Student: A tyrosine sits among leucine and isoleucine side chains on a β-strand of our target, the putative type 4B encapsulin shell protein PF1875 from Pyrococcus furiosus. How does an antibody Fv meet that site?

Target: MENNNIMSQVKEIIEAAIKELEDDGFEPDIILAGPIFIRYLPEDVRLKVYEIEELGSDAIIADSKYLGQIKKAAKRISIDPLLQEKEWEKIIEEIPTQE

Starting Fv: VH: EVQLVESGAEVKKPGSSVKVSCKASGYTFNYAVVHWVRQAPGQGLEWMGGILVYYGAAYYAQKFQGRVTITADESTSTAYMELSSLRSEDTAVYYCARDDYDDGTILDVWGQGTTVTVSS VL: QSALTQPASVSGSLGQSVTISCTGTSSDVGVHTYVSWYQQHPGKAPNLMIYETNRQSGVSNRFSGSKSGNTASLTISGLQAEDEADYYCSSLEYGLVAVFGGGTKLTVL

Predicted structure:
């Protein structure tokens, strides 16, 4: 249940990054994703997936035709804000109301 | 002119590590991907891995996963490849190469190669 | 991920043409795979000659590349003595993951 909600949010983040790249004239076709990011990757993503250990909770969406121009042709995204929000909610629930 | 200049030859004992450097000049270092390719004596070319310099994100051929570490230092325009737990089979010439900035999918510039010899 | 298969050697006489094949799976030589050809003289680093069907700047028009199905081909016409070298095909899946063929030794007779 919680993974499906995060997956839906991750799908939106991915689609937004794709649209930004398409608006700039690129055709993104790959996602380079960290192992934490991959846990929440929707099954219906149509990008070729490569796992990159060092990316952790991040991913890079790119047009593979322009890897020599990666600064222009790629977007880095992260699910870290979504994971930190979840951890913060647990902390808030444990705060005493009387002290 | 675009150049990749590698560090000098190394002689290593089995079980040790080697770190080869690859200094880039003549282009914006963090715009390209740097790859590492080795060639054992009398053998073909073998891809080891690469690094997206802009993101500091390295990735590896499965054969080398866990033994190789690829890094880059943007301030010195230098990429590094470190291979650990060396064996005699790691005796080879180690090349760095970059993607062509304009085409983005080819290894258009190569270093001169670094000979690493692993012997007892 | 798969091996690229090249003949171990080819030969041709001065002025003749030769073709070097490079055969893989559809994932090695397919739509999202960029095939390149490298020339290597003894003691030297590899040198890019052909990217897909395009010649690298400064490469003689005697060199041409083609791709059909799961096979890429390098054709060298008008063979010259300096063409004697090792030739490697390479497959770059999505520009990220490279595989090299075993190499072909070209002998000019």
């Amino acid at each position: 249940m919680e993974n499906n909600n995060i997956m839906s949010q991750v799908k939106e983040i991915i689609e937004a990054a794709i649209k930004e790249l398409e608006d700039d004239g690129f055709e993104p076709d790959i996602i380079l994703a960290g192992p934490i990011f991959i846990r929440y990757l929707p099954e219906d993503v149509r990008l070729k997936v490569y796992e990159i250990e060092e990316l952790g909770s991040d991913a890079i969406i790119a047009d593979s035709k322009y890897l020599g121009q990666i600064k222009k042709a790629a977007k880095r995204i992260s699910i870290d804000p979504l994971l930190q929000e979840k951890e913060w909610e647990k902390i808030i629930e444990e705060i005493p109301t009387q002290e | 002119e675009v150049q990749l200049v590698e560090s000098g030859a190394e002689v290593k004992k089995p079980g040790s590590s080697v770190k080869v450097s690859c200094k880039a000049s003549g282009y914006t270092f963090n715009y390209a991907v740097v790859h590492w390719v080795r060639q054992a004596p009398g053998q073909g070319l073998e891809w080891m891995g690469g690094i997206l310099v802009y993101y500091g994100a390295a990735y590896y051929a499965q054969k080398f996963q866990g033994r190789v570490t690829i890094t880059a230092d943007e301030s010195t325009s230098t990429a590094y490849m470190e291979l650990s737990s060396l064996r005699s089979e790691d005796t080879a010439v180690y090349y760095c190469a970059r993607d062509d900035y304009d085409d983005g999918t080819i290894l258009d510039v190569w270093g001169q190669g670094t000979t690493v010899t692993v012997s007892s | 991920q798969s091996a690229l298969t090249q003949p171990a050697s080819v030969s041709g006489s001065l002025g003749q043409s030769v073709t070097i094949s490079c055969t893989g799976t559809s994932s090695d030589v397919g739509v999202h795979t960029y095939v390149s050809w490298y020339q290597q003289h003894p003691g030297k680093a590899p040198n890019l000659m052909i990217y897909e069907t395009n010649r690298q700047s400064g490469v003689s028009n005697r060199f041409s590349g083609s791709k059909s199905g799961n096979t890429a081909s390098l054709t060298i016409s008008g063979l010259q003595a300096e063409d004697e070298a090792d030739y490697y095909c390479s497959s770059l899946e999505y520009g990220l993951v490279a595989v090299f063929g075993g190499g072909t030794k070209l002998t000019v007779l």

Tutor: Every structure and binding outcome here is predicted, and none is measured. Numbering is sequential within each chain; binder residues carry VH or VL, and unprefixed residues are the target's. Your tyrosine, Y50, meets VL E93, VL Y94, VL L96 and VL V97 of CDR-L3, while CDR-H2 covers L32, I60 and I70. We compare each design with the incumbent, the best so far.

Student: What does VL Y94F in CDR-L3 do?

Tutor: It is predicted to be neutral, so the starting design stays. Phenylalanine lies against D29, I30, K48, Y50 and S64 just as tyrosine does, suggesting the hydroxyl adds little.

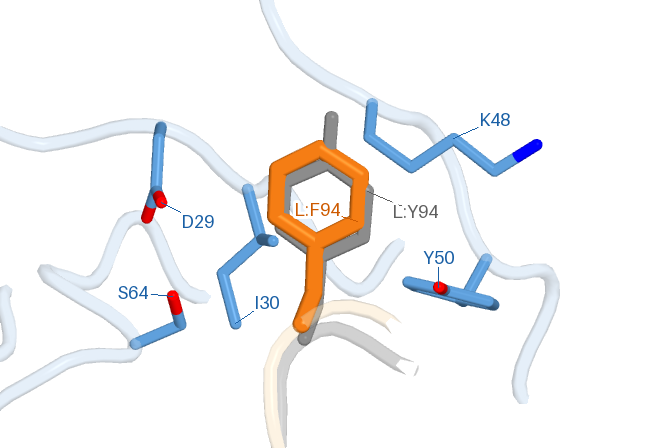
VL Y94F with D29, I30, K48, Y50 and S64, showing the old side chain in gray, the new in orange and target residues in blue. The close-ups each come from a single predicted structure, whose polar contacts are dashed; a bond that most other predictions lack is treated as absent in the text.

Student: And VH N30S/Y31D in CDR-H1?

Tutor: The predicted effect is positive, making this the incumbent. VH Y31 rests against K71, whereas aspartate forms a salt bridge with it; VH position 30 stays peripheral. Charge pairing plausibly explains the gain, though the swaps come together.

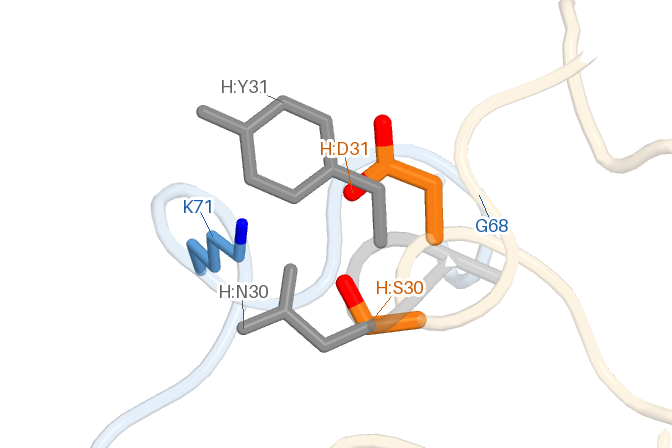
VH N30S/Y31D with target G68 and K71.

Student: What about VH S30Y/Y101Q, spanning CDR-H1 and CDR-H3?

Tutor: The predicted effect is probably negative, and neither swap is kept. VH Q101 trades tyrosine's L67 contact for a hydrogen bond to the Q69 backbone, while VH Y30 only grazes I70 and K71. The VH D31 salt bridge disappears, which may be the cost.

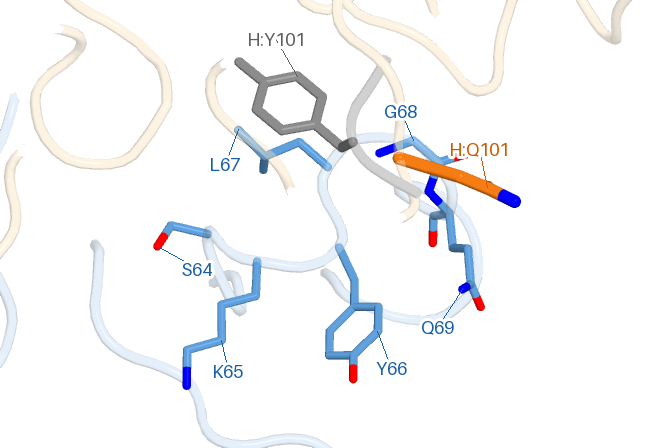
VH Y101Q with the target loop from S64 to Q69.

Student: Suppose we combine VH L52K in CDR-H2 with VL E93F in CDR-L3?

Tutor: That is predicted to destabilize the complex greatly. In the incumbent, the leucine sits against L32 and I70, and the glutamate hydrogen-bonds to Y50. The variant cannot be placed reliably, so blaming a buried charge or a lost hydrogen bond is inference.

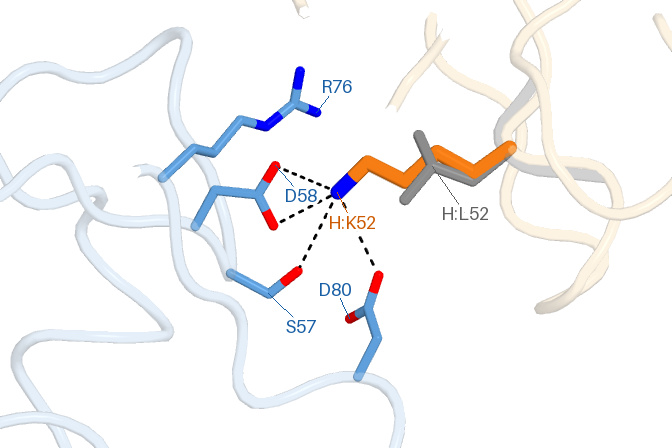
VH L52K, the old binder overlaid on the new pose, with target S57, D58, R76 and D80.

Student: How does VH T105S in CDR-H3 fare with VL G95V/A98K in CDR-L3?

Tutor: It is predicted to be strongly deleterious. VL G95 only brushes L67, but valine presses against I30, Y50 and S64; the other two positions lack stable contacts before and after. VL E93 loses its bond to Y50 and VH Y59 leaves I52, so perhaps the added bulk shifts the fit.

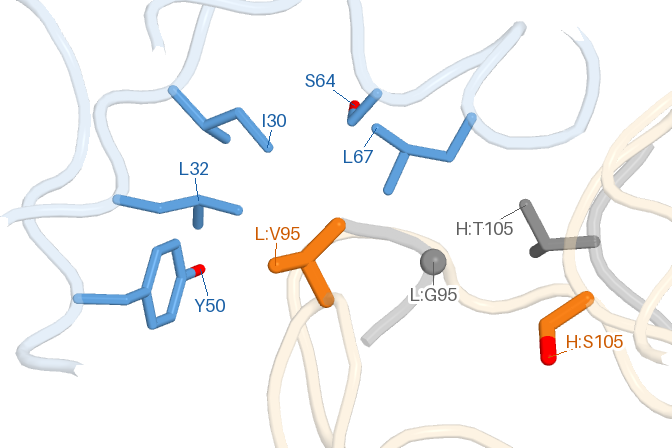
VL G95V and VH T105S with target I30, L32, Y50, S64 and L67.

Student: And VH Y101I alone?

Tutor: The predicted effect is negligible, and the incumbent stands. Tyrosine covers L67 and G68, whereas isoleucine just skims G68 and Q69. New hydrogen bonds to K65 from VH G104 and VL Y34 may compensate.

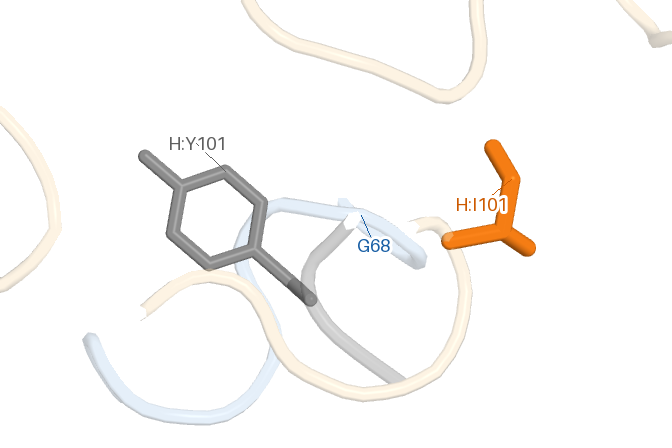
VH Y101I, the old binder overlaid on the new pose, with target G68.

Student: What happens with VH D31T/Y55K/D103Y, one swap in each VH CDR?

Tutor: The predicted effect is strongly negative, with no trustworthy binding arrangement. The swaps remove the acid paired with K71, the ring lying across I60, I70, A74 and R76, and a light touch on K65. The first two look costlier, but this design cannot separate them.

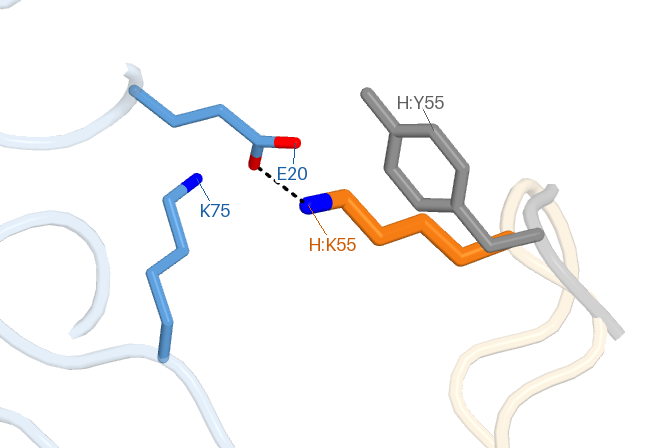
VH Y55K, the old binder overlaid on the new pose, with target E20 and K75.

Student: What about VH Y59M in CDR-H2?

Tutor: It is predicted to be deleterious. Methionine keeps the I52 contact and adds Y50, so the contacts don't explain the loss. A rigid ring may simply fit better than a flexible chain.

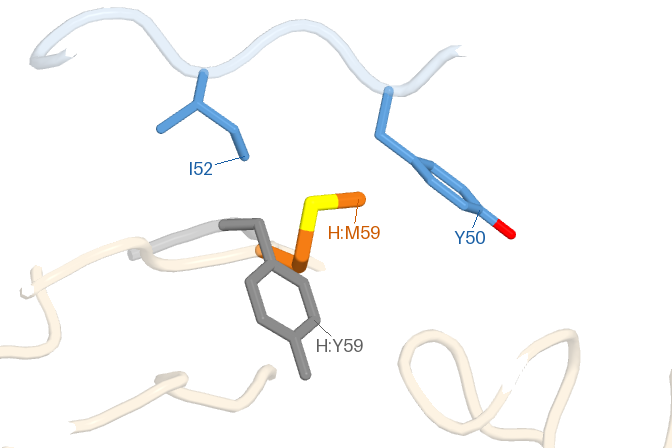
VH Y59M with target Y50 and I52.

Student: And VH Y55V/Y101Q with VL Y94W?

Tutor: Together they are predicted to destabilize the complex. VH V55 reaches L55 and I60 but gives up I70, A74 and R76. VH Q101 makes no lasting contact, VL W94 loses S64, and VL E93 and VL V97 let go of Y50. Thinner packing in several places is a likely cause.

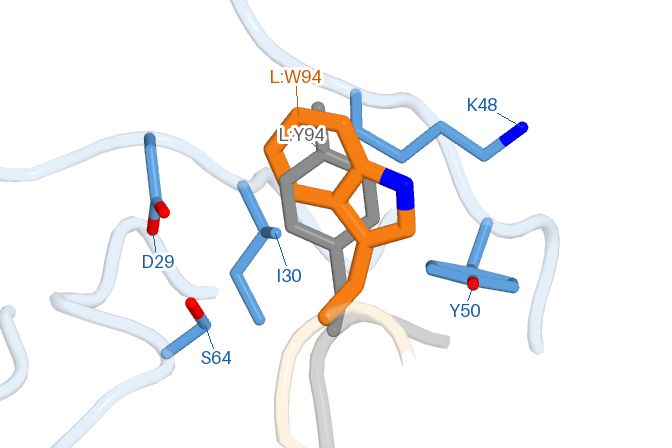
VL Y94W with target D29, I30, K48, Y50 and S64.

Student: VH S30N/D31Y/D99K restores the original CDR-H1 and puts a lysine in CDR-H3. What follows?

Tutor: The predicted effect is negative. VH K99 reaches L67, which the aspartate does not hold, but the K71 salt bridge reverts to simple packing and VH Y54 loses K71. This fits a preference for acid at VH position 31, although the lysine could share the blame.

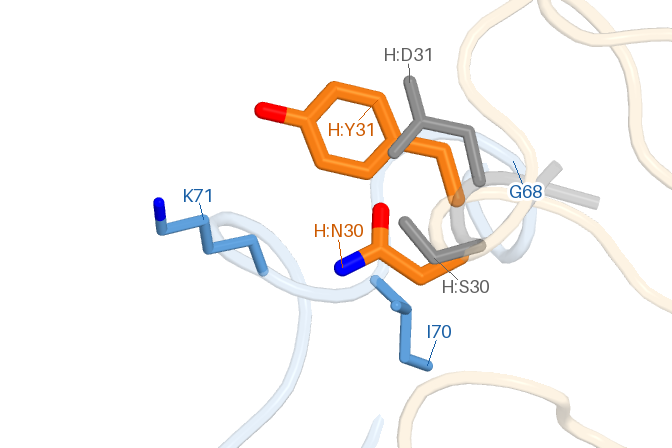
VH S30N/D31Y with target G68, I70 and K71.

Student: What does VL Y94D do?

Tutor: This swap is predicted to be neutral, so tyrosine stays. Aspartate gains a salt bridge with K48 and a hydrogen bond to Y50, but sits near the like-charged D29, and VL E93 loses its own bond to Y50. Gains and losses may cancel.

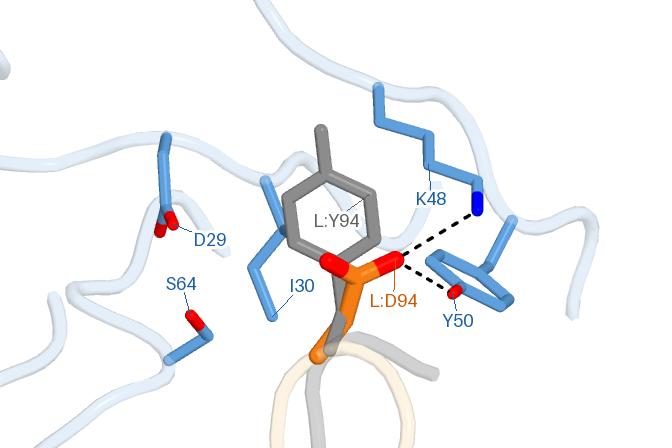
VL Y94D with target D29, I30, K48, Y50 and S64.

Student: And VH Y55N by itself?

Tutor: It is predicted to destabilize the complex severely, leaving the binder's placement uncertain. Here a single swap is responsible. A small polar amide presumably cannot replace a ring that covers hydrophobic I60, I70 and A74 and lies against R76.

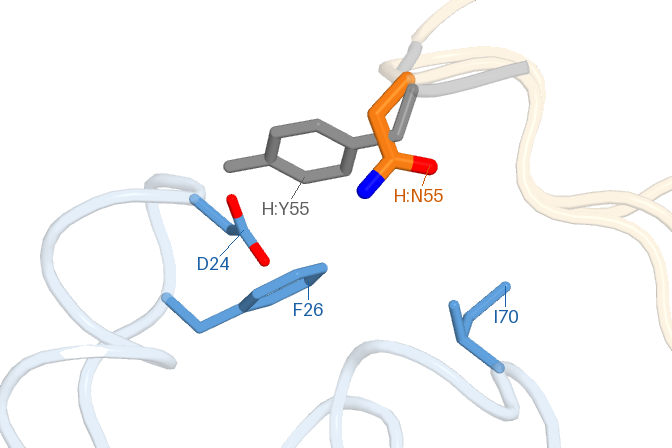
VH Y55N, the old binder overlaid on the new pose, with target D24, F26 and I70.

Student: How about VH Y54E/Y55E with VL Y94E?

Tutor: That combination is predicted to be highly deleterious, and no dependable pose emerges. These tyrosines touch K71, R76 and K48 respectively, but also isoleucines. Nearby positive charges probably cannot repay the loss of that hydrophobic cover.

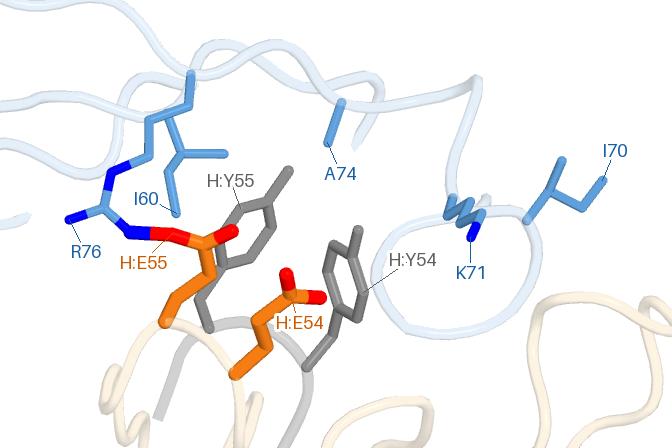
VH Y54E/Y55E with target I60, I70, K71, A74 and R76.

Student: What of VH D99L/T105F in CDR-H3 with VL H32K in CDR-L1?

Tutor: This design is predicted to stabilize the complex and becomes the incumbent. Two previously unengaged positions find partners: VH L99 meets L67, and VH F105 lies along K65. VL K32 turns a faint D29 contact into a salt bridge, and the CDR-H3 backbone gains hydrogen bonds to K65 and Q69. Any of these could contribute.

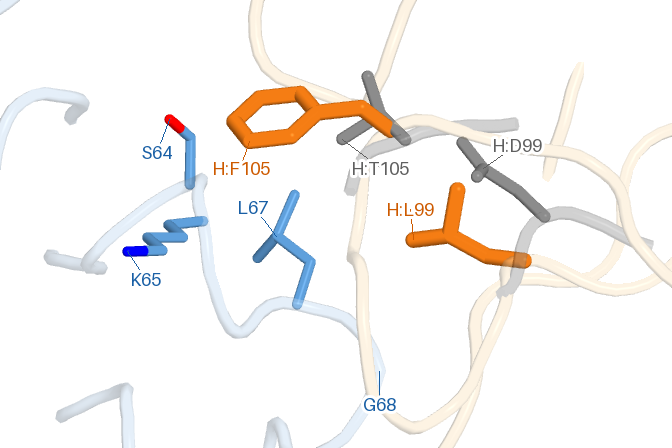
VH D99L/T105F with target S64, K65, L67 and G68.

Student: From there, what does VH F105R do?

Tutor: The predicted effect is slightly positive, and arginine is carried forward. A hydrogen bond to S64 replaces the ring's packing against K65, and VH V33 gains a backbone bond with L67. VL K32 loses its salt bridge, perhaps limiting the gain.

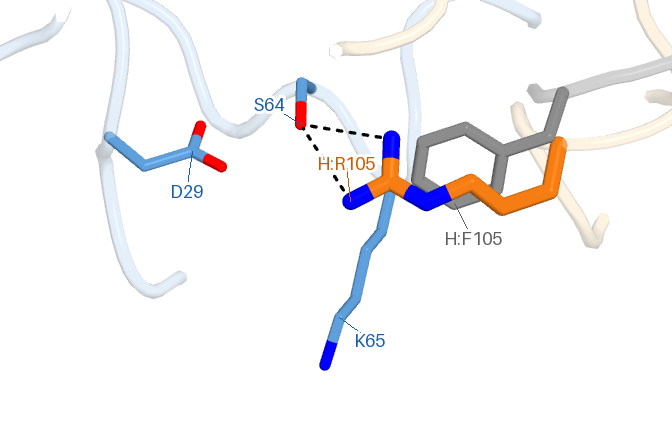
VH F105R with target D29, S64 and K65.

Student: And VL V29F/V31D/T33N in CDR-L1?

Tutor: It is predicted to be slightly beneficial, giving a new incumbent. None of these positions consistently touches the target before or after, so any effect seems indirect. Elsewhere, VH D31 gains Q69, VH V33 gains I70 and VH Y55 regains A74, while VL L96 loses I30.

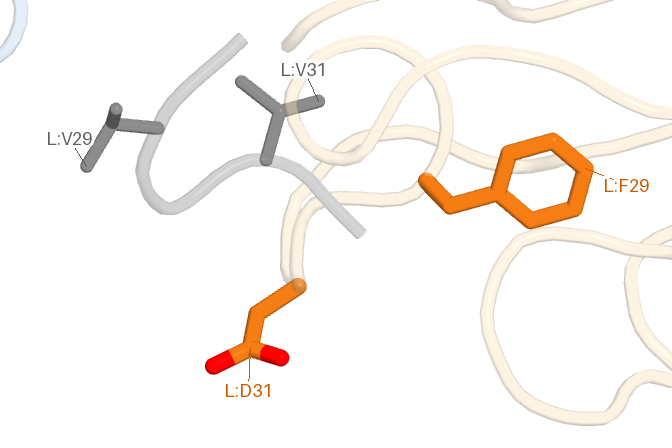
VL V29F/V31D, the old binder overlaid on the new pose, with no target residue near enough to draw.

Student: What if VH R105F restores the phenylalanine in this background?

Tutor: That is predicted to be neutral, so arginine stays. Here arginine pairs with D29, hydrogen-bonds to S64 and leans on K65, whereas phenylalanine merely grazes K65. VH D103 also loses its K65 salt bridge. The contacts don't explain why so little changes, which cautions against calling arginine essential.

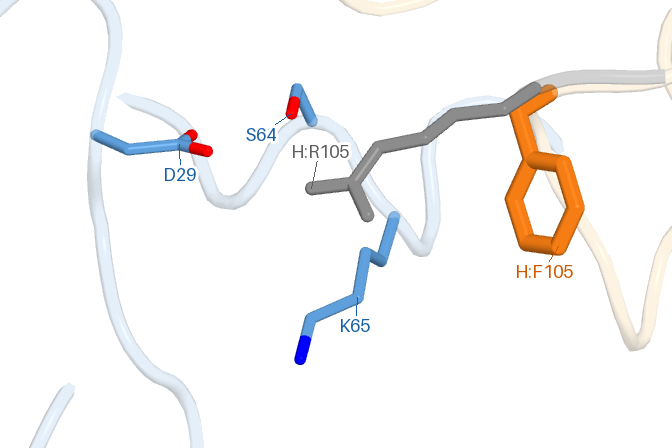
VH R105F with target D29, S64 and K65.

Student: Which design is best overall?

Tutor: The one carrying VH N30S/Y31D/D99L/T105R and VL V29F/V31D/H32K/T33N. Relative to the start, these swaps are predicted to stabilize the complex greatly, and the interface is modelled with confidence.

Final Fv: VH: EVQLVESGAEVKKPGSSVKVSCKASGYTFSDAVVHWVRQAPGQGLEWMGGILVYYGAAYYAQKFQGRVTITADESTSTAYMELSSLRSEDTAVYYCARLDYDDGRILDVWGQGTTVTVSS VL: QSALTQPASVSGSLGQSVTISCTGTSSDFGDKNYVSWYQQHPGKAPNLMIYETNRQSGVSNRFSGSKSGNTASLTISGLQAEDEADYYCSSLEYGLVAVFGGGTKLTVL

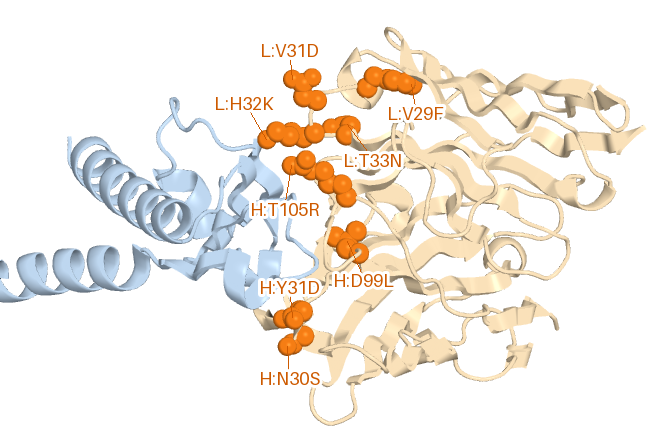
The final complex, with the target pale blue, the binder pale orange and side chains that differ from the start as orange spheres.

Student: So what does this target want from a binder?

Tutor: The predictions favor a hydrophobic center with matched charges around it. The clearest requirement is a large ring at VH position 55, where tyrosine covers I60, I70, A74 and R76. They also favor tyrosine over methionine at VH position 59, against I52. VH L52 and VH Y54 extend the packing, though neither is tested alone.

Around Y50, the favored designs keep VL E93's hydrogen bond, nonpolar VL L96 and VL V97, and a small VL G95. VL position 94 is tolerant, accepting phenylalanine or aspartate despite its many contacts.

With support only from combined swaps, the predictions favor an acid at VH position 31 near K71, leucine at VH position 99 against L67, and a base at VL position 32 facing D29. Arginine at VH position 105 has at most a slight edge over phenylalanine. They argue against crowding CDR-L3 and, above all, against shrinking or charging the CDR-H2 side chains that cover the hydrophobic patch.